A binder for this site on ribosomal protein bL21 had to solve a mixed chemical problem: covering hydrophobic side chains on exposed β-strands while accommodating the lysines and aspartates beside them. All structures and substitution effects here were computed, not measured.

Target sequence: MYAIIKTGGKQYKVAEGDSVFVEKLDAAEGSEVTFDEVILVANGDDVKVGTPLVDGAKVTAKVEKQGKEKKVVTFKYKPKKHSHSKYGHRQPYTKVTVEKIEA

Starting 65-residue helical minibinder: SEEEARRRIEEIIEILKRYMSPEHIRAVRSVVGEMSPARALRVARKILRQVLEQVGLADAEEEHQ

A model of the two together, with the target as the first chain:
């Protein structure tokens, strides 16, 4: 069984026990979050599709980590010694583990 | 045949586009794309029935076996 949820403007296909990296959530590590924007739930051949959301569906997950993506190292083609910048763009994310899909 | 099932699935998706956002269509394609063509067709027909009921077409019986 899995669901497709929408959070942070993005869609995620999630199943119970999955670890997923989503757009940052405002929640403490170790806390529980509920995703109410469920656009589809598939349970074998039984597929519920939202119009726009699946009524009565929710996904419960535990917040594992609040973090940022690793820096993207941009090489300028200037191979002078030790000339690199440590500055990079990092996008915030929240790692969650899906505990339960209810539909 | 598998080709006939795929064609019928696409026909169902074209109907669904009248009632669903592109986001939802992408989700439906993701679900049925993981299935065998025969299973995908069965599921797509169930989805169409659901959607037609939700938009007030209570007697829409598009169960093309």
């Amino acid at each position: 069984m899995y669901a497709i949820i929408k959070t942070g403007g993005k869609q995620y296909k999630v199943a119970e026990g999955d670890s997923v990296f989503v757009e940052k959530l405002d929640a403490a590590e170790g806390s529980e979050v509920t995703f109410d924007e469920v656009i589809l739930v598939a349970n074998g051949d039984d597929v519920k599709v939202g119009t726009p959301l699946v009524d009565g569906a929710k996904v419960t997950a535990k917040v594992e980590k609040q973090g940022k993506e690793k820096k993207v190292v941009t090489f300028k083609y200037k191979p002078k010694k030790h000339s690199h910048s440590k500055y990079g763009h990092r996008q915030p994310y929240t790692k969650v583990t899906v505990e339960k899909i209810e539909a | 045949s598998e080709e006939e099932a795929r064609r019928r699935i696409e026909e169902i998706i074209e109907i669904l586009k009248r009632y669903m956002s592109p986001e939802h269509i992408r989700a439906v394609r993701s679900v049925v794309g993981e299935m065998s063509p025969a299973r995908a067709l069965r599921v797509a027909r169930k989805i169409l029935r659901q959607v037609l009921e939700q938009v007030g077409l209570a007697d829409a019986e598009e169960e093309h076996q």

Each design modified the template, meaning the best binder so far. Residues belong to the binder unless labelled as the target's.

The first design combined p.Glu11Arg and p.Ile12Thr, both off the interface, with p.Glu23Asp in helix 2, where glutamate had salt-bridged target Lys6 and made a backbone hydrogen bond to target Gln11. It ranked higher and became the template. Asp23 kept both bonds, so a shorter acid may have held the charge pair more economically, though the distant substitutions could have contributed.

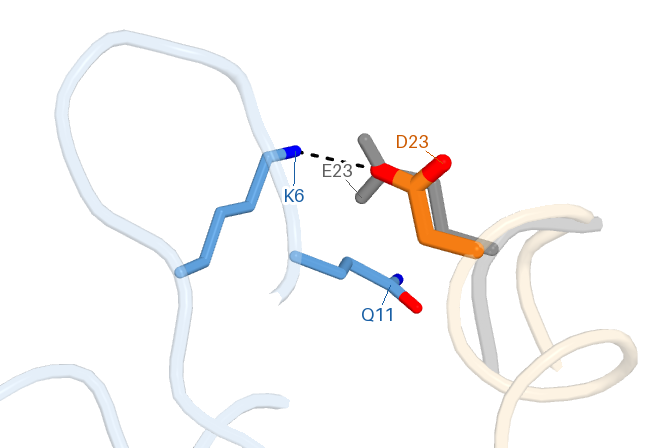
Close-up of p.Glu23Asp (old side chain gray, new orange) with target Lys6 and Gln11 (blue). The close-ups each come from a single predicted structure, whose polar contacts are dashed; the text counts only contacts that most of the models share.

Next, p.Glu34Gln replaced the salt-bridge partner of target Lys13, and p.Lys46Leu a lysine grazing target Asp45. The predicted effect was negative. Gln34 only brushed that target lysine and Leu46 made no lasting contact, suggesting that the lost charge pairing mattered.

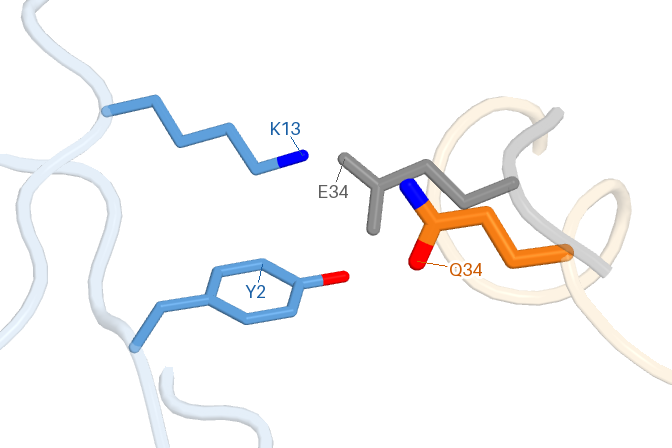
Substitution p.Glu34Gln beside target Tyr2 and Lys13.

In helix 2, p.Ala27Glu, p.Val28Lys and p.Ser30Ile changed residues that had respectively rested on target Ile4, skimmed target Leu40 and Val49, and hydrogen-bonded to target Lys13. The calculation strongly disfavored them and found no reliable binding mode. Placing charges against hydrophobic strands was a plausible cause.

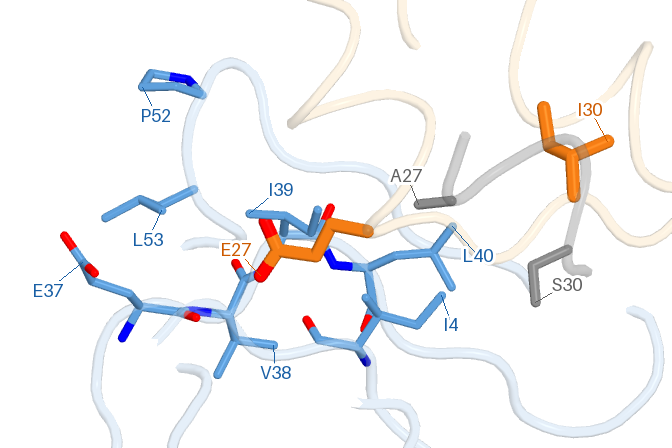
Substitutions p.Ala27Glu and p.Ser30Ile overlaid on the template's pose, near target Ile4, Ile39 and Leu40.

Then p.Ile25Val, off the interface, accompanied p.Gln54Asp, at a helix 3 residue hydrogen-bonded to target Thr51. Predicted affinity was higher, and both were carried forward. Asp54 kept that bond and His24 gained packing against target Gly50, while Met20 and Gln50 lost contacts. This exchange did not clearly explain the gain.

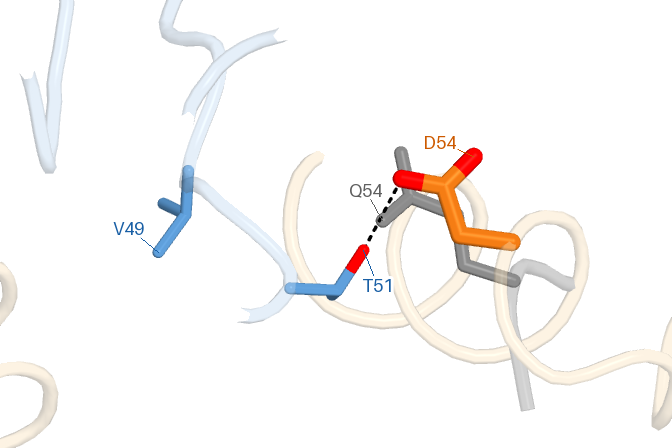
Substitution p.Gln54Asp with target Val49 and Thr51.

In helix 3, p.Lys46Arg, p.Ile47Val and p.Asp54Pro altered a light contact with target Asp45 and Asp46, packing against target Val47 and Val49, and the bond to target Thr51. The design ranked lower. Arg46 bonded to the backbone of target Asp45 and binder Val47 kept both partners, but Pro54 lost its contact and may have distorted the helix.

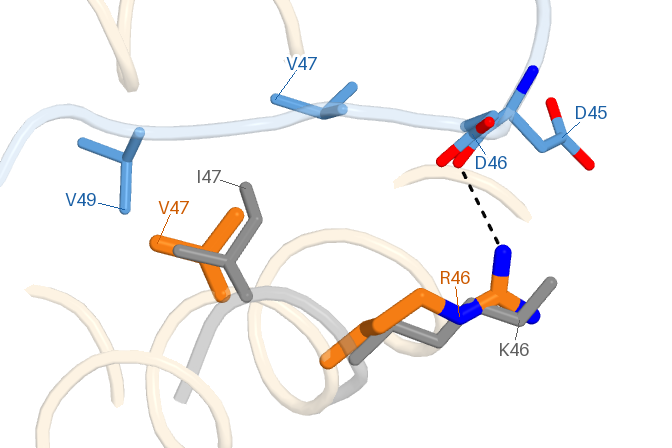
Substitutions p.Ile47Val and p.Lys46Arg with target Asp45, Asp46, Val47 and Val49.

Another design applied p.Val28Ile and p.Ile47Thr to residues lying against target Val49, and p.Arg39Phe to the salt-bridge partner of target Asp45. The predicted effect was strongly negative, leaving the binder's placement uncertain. Removing a charge pair while making a hydrophobic contact polar probably cost too much.

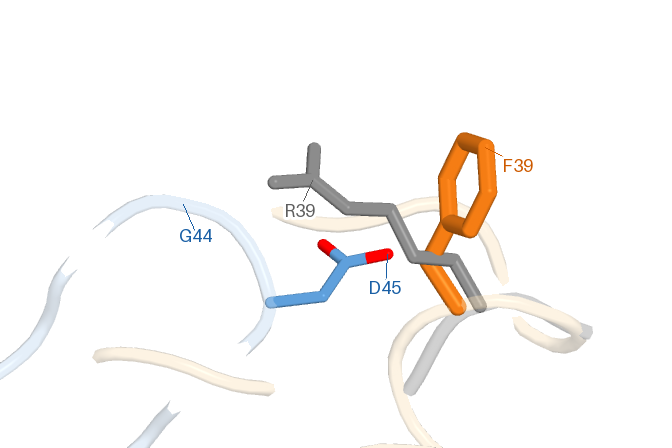
Substitution p.Arg39Phe overlaid on the template's pose, by target Gly44 and Asp45.

With p.Arg26Leu and p.Ser30Thr, a residue without steady contacts changed alongside one hydrogen-bonded to target Lys13. The ranking was essentially unchanged, so the template stayed. Leu26 grazed target Gln11 and Thr30 lost the bond, which was either dispensable or offset by new contacts from Ala27 and Glu34.

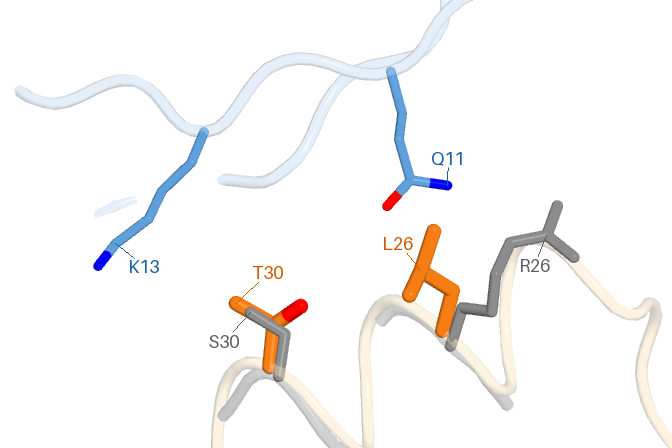
Substitutions p.Ser30Thr and p.Arg26Leu with target Gln11 and Lys13.

The acid paired with target Lys6 was reversed by p.Asp23Arg, while p.Ala27Ser and p.Lys46Asn changed light contacts around target Ile4 and Asp45. These were predicted to destabilize the complex. Arg23 lay against target Gln11 without the salt bridge, and repulsion from the target lysine was a likely contributor.

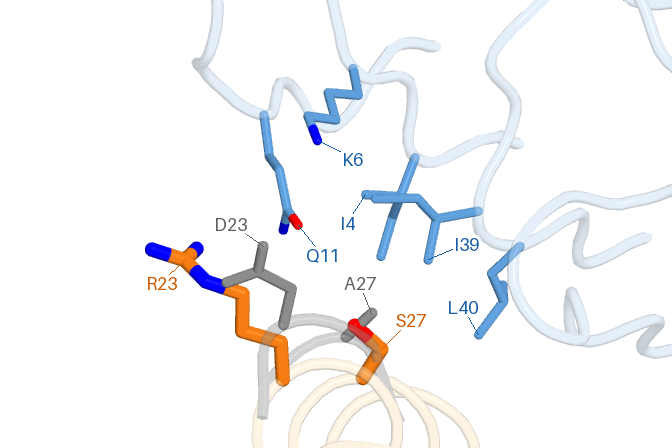
Substitutions p.Asp23Arg and p.Ala27Ser with target Ile4, Lys6, Gln11 and Leu40.

The set p.Asp23Leu, p.Glu34Asp and p.Asp54Ser changed the polar partners of target Lys6, Lys13 and Thr51. It ranked far lower. Asp34 kept its salt bridge, but Leu23 offered only packing and Ser54 lost the hydrogen bond. Hydrophobic contact apparently could not replace those polar interactions.

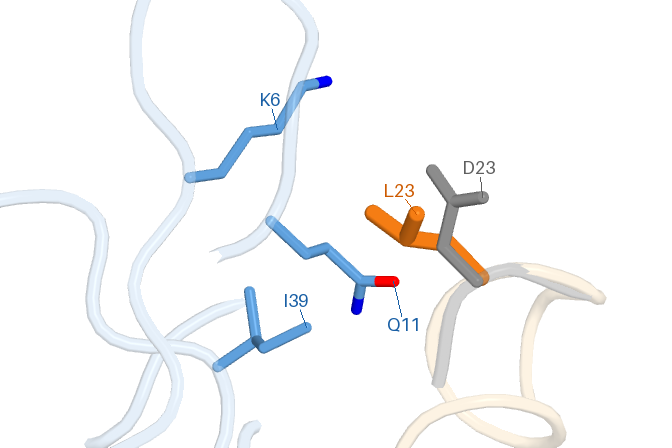
Substitution p.Asp23Leu among target Lys6, Gln11 and Ile39.

Next came p.Ser30Tyr, at the hydrogen bond to target Lys13, with p.Arg39Lys and p.Lys46Tyr, whose original residues had salt-bridged and grazed target Asp45, respectively. Predicted affinity was much lower. Tyr30 kept the bond and reached target Tyr2, but Lys39 formed no salt bridge and Tyr46 no steady contact. Arginine's reach may have mattered as well as its charge.

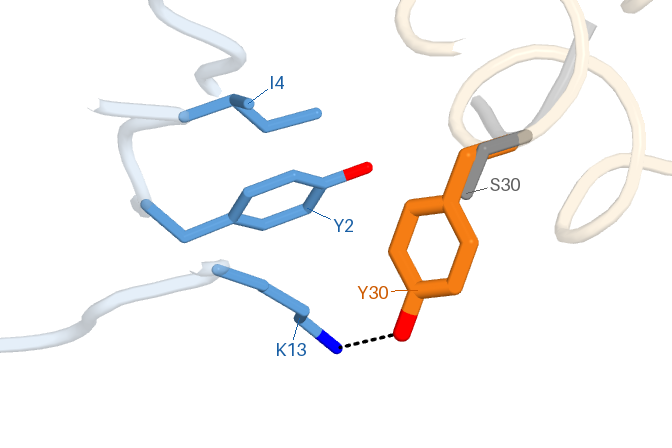
Substitution p.Ser30Tyr with target Tyr2, Ile4 and Lys13.

Tyrosines entered through p.His24Tyr, p.Val31Tyr and p.Val43Tyr. His24 had bonded to the backbone of target Gly50 and Pro52, and both valines had touched target Val47. The design was heavily disfavored, with no dependable docked arrangement, probably because the rings were too large for the space between helices and strands.

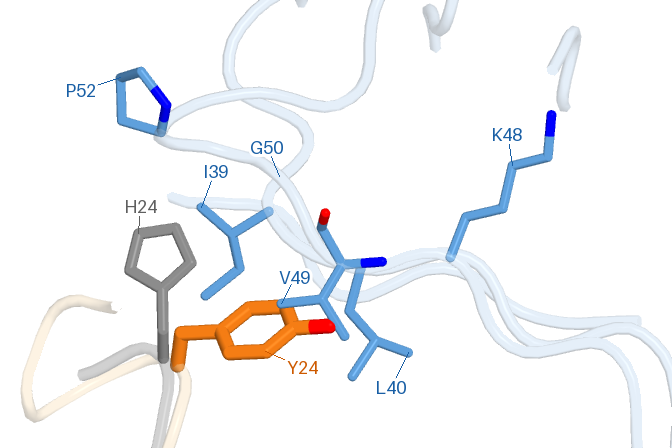
Substitution p.His24Tyr overlaid on the template's pose, near target Ile39, Gly50 and Pro52.

The substitutions p.Met20Phe, p.Glu34Met and p.Arg39Gly replaced a loop residue skimming target Val49 and the partners of target Lys13 and Asp45. Their predicted effect was strongly negative. Phe20 settled against target Val49 and Thr51, and Met34 against target Tyr2, but losing both salt bridges presumably outweighed this.

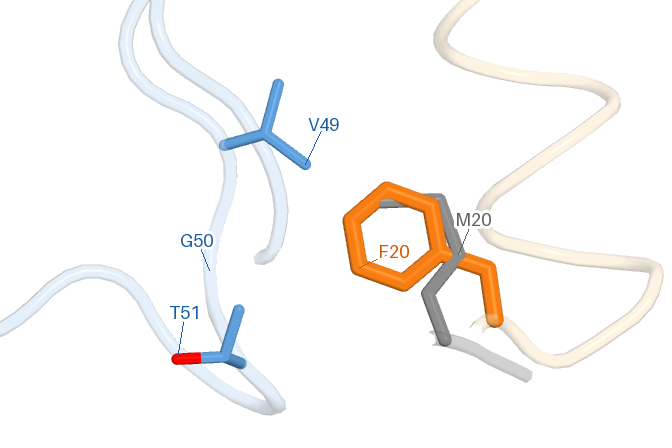
Substitution p.Met20Phe with target Val49, Gly50 and Thr51.

The same loop residue changed in p.Met20Ala, joined by p.His24Val at the histidine bonded to target Gly50 and Pro52, and p.Arg26Leu at an unengaged position. The calculation favored this design, making it the template. Ala20 made no steady contact, while Val24 packed against target Val49, Leu26 against target Gln11, and Ala27 against target Leu40. Compact nonpolar packing may have repaid the lost hydrogen bonds, although no substitution was isolated.

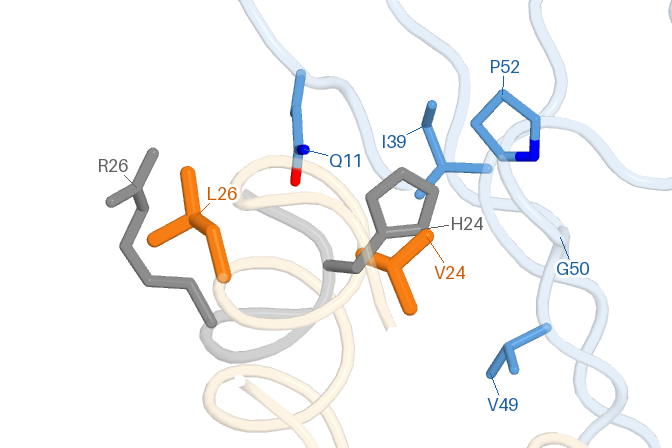
Substitutions p.His24Val and p.Arg26Leu with target Gln11, Val49, Gly50 and Pro52.

Then p.Ala27Val enlarged the residue over target Ile4 and Leu40, and p.Ile47Leu reshaped the one over target Val47 and Val49. The pair was predicted to destabilize the complex greatly. Both new residues touched more of the target, but Asp23 and Leu26 lost interactions with target Gln11, and Val31 with target Tyr2, as if helix 2 had been levered away.

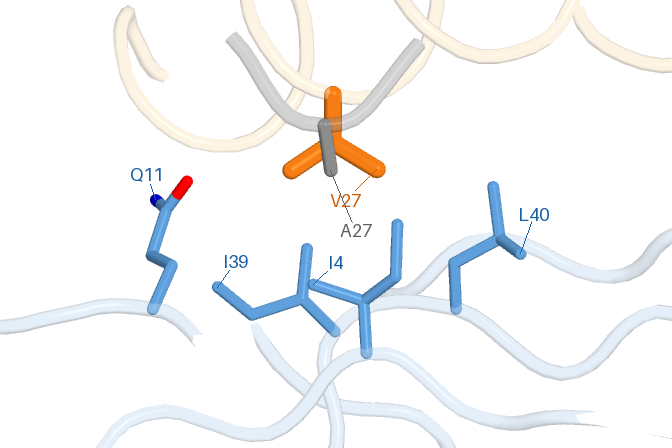
Substitution p.Ala27Val with target Ile4, Gln11, Ile39 and Leu40.

Toward the C-terminus, p.Leu52Ala, p.Val55Ile and p.Glu61Ser changed residues with no persistent target contact. The predicted effect was neutral, and they were not kept. The replacements also stayed off the interface, which probably explained the indifference.

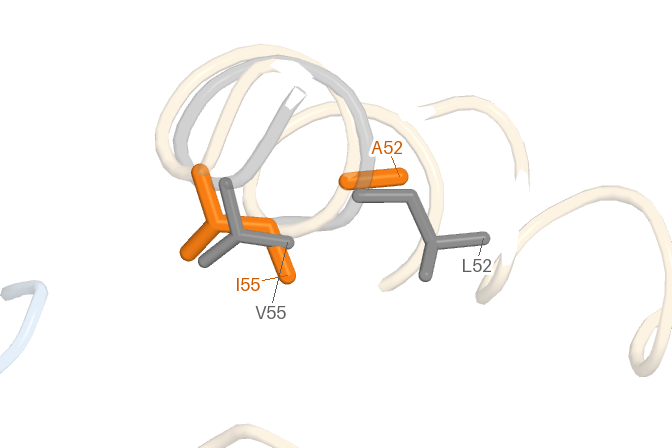
Substitutions p.Val55Ile and p.Leu52Ala, with no target residue near enough to draw.

With p.Val31Trp and p.Glu34Trp, tryptophans replaced the valine against target Tyr2 and Leu40 and the acid paired with target Lys13. The design ranked far lower. Trp31 spread over more surface, but Trp34 could not form the salt bridge. That loss, crowding, or both were likely responsible.

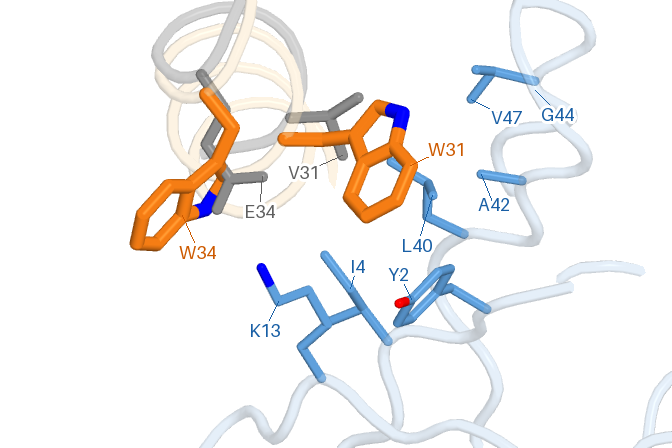
Substitutions p.Val31Trp and p.Glu34Trp with target Tyr2, Lys13, Leu40 and Val47.

The partners of target Lys6 and Asp45 changed through p.Asp23Ile and p.Arg39Gln, alongside p.Gln50Glu at a residue skimming target Val47 to Val49. Predicted affinity fell sharply. Ile23 touched target Gln11 and Ile39, and Gln39 hydrogen-bonded to target Asp45, but these neutral contacts seemed poor replacements for salt bridges.

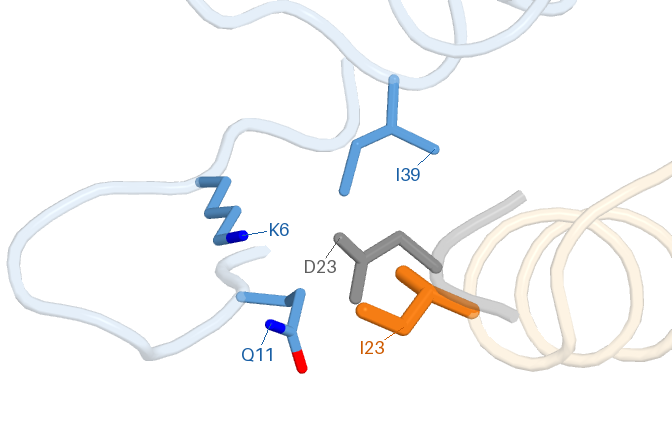
Substitution p.Asp23Ile with target Lys6, Gln11 and Ile39.

Another pairing placed p.Leu26Tyr at the contact with target Gln11 and p.Ile47Thr at that with target Val47 and Val49. It was disfavored by the calculation. Tyr26 kept its partner, whereas Thr47 lost target Val47, suggesting that a small polar residue covered this patch less well.

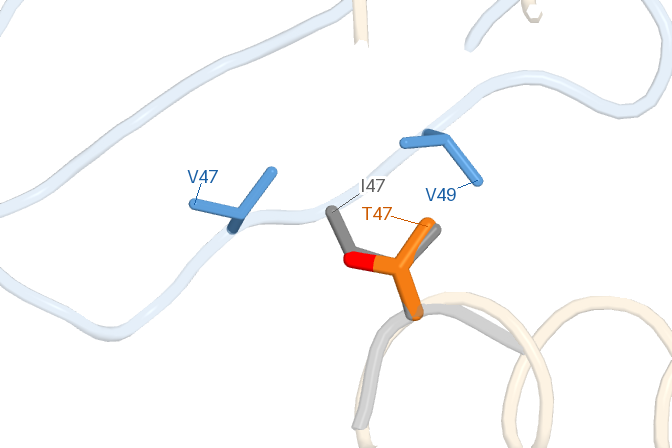
Substitution p.Ile47Thr against target Val47 and Val49.

The substitutions p.Ser21Val and p.Gln50Met changed light contacts around target Pro52 and Lys48, while p.Val24Asn replaced the valine on target Val49. The predicted effect was strongly negative. Asn24 recovered histidine's hydrogen bonds to the target backbone, yet Asp23, Leu26 and Ala27 each lost packing. Those bonds may have come at the expense of the helix's overall fit.

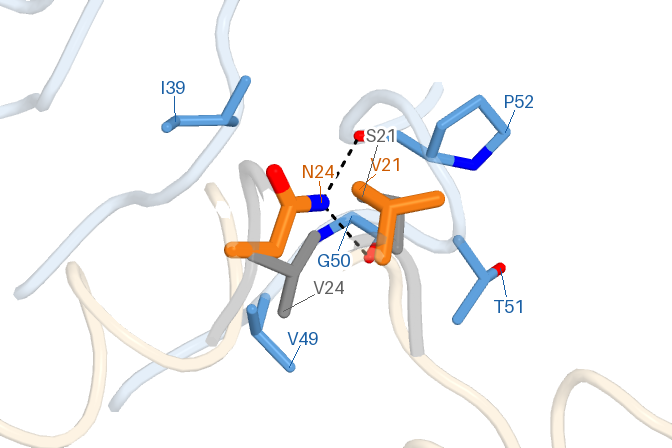
Substitutions p.Val24Asn and p.Ser21Val with target Ile39, Val49, Gly50 and Pro52.

The best design carried p.Glu11Arg, p.Ile12Thr, p.Met20Ala, p.Glu23Asp, p.His24Val, p.Ile25Val, p.Arg26Leu and p.Gln54Asp. It ranked far higher than the start and had a confidently predicted interface.

Final sequence: SEEEARRRIERTIEILKRYASPDVVLAVRSVVGEMSPARALRVARKILRQVLEDVGLADAEEEHQ

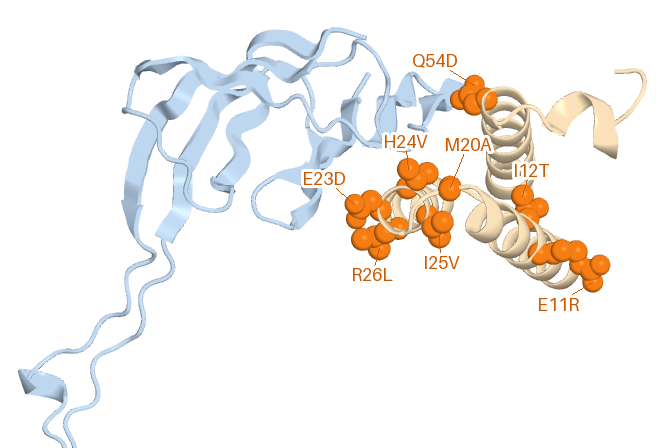
The final complex, with the target pale blue, the binder pale orange and substituted side chains as orange spheres.

Overall, the predictions favored a compact hydrophobic center: Val24, Ala27 and Val31 from helix 2 and Val43 and Ile47 from helix 3, covering target Tyr2, Ile4, Leu40, Val47 and Val49. Around it they favored complementary charges, with Asp23 facing target Lys6, Glu34 facing target Lys13, and Arg39 facing target Asp45. Leu26, Lys46 and Asp54 added contacts with target Gln11, Asp46 and Thr51, respectively.

Because substitutions came in groups, these individual preferences remained inferences. Still, every design that gave up a salt bridge at position 23, 34 or 39 ranked lower, as did those that enlarged Ala27, replaced Ile47, or introduced tyrosine, tryptophan or charges into the center. The calculation favored keeping that center small and nonpolar and its rim charge-matched, even when a bulkier side chain touched more of the target.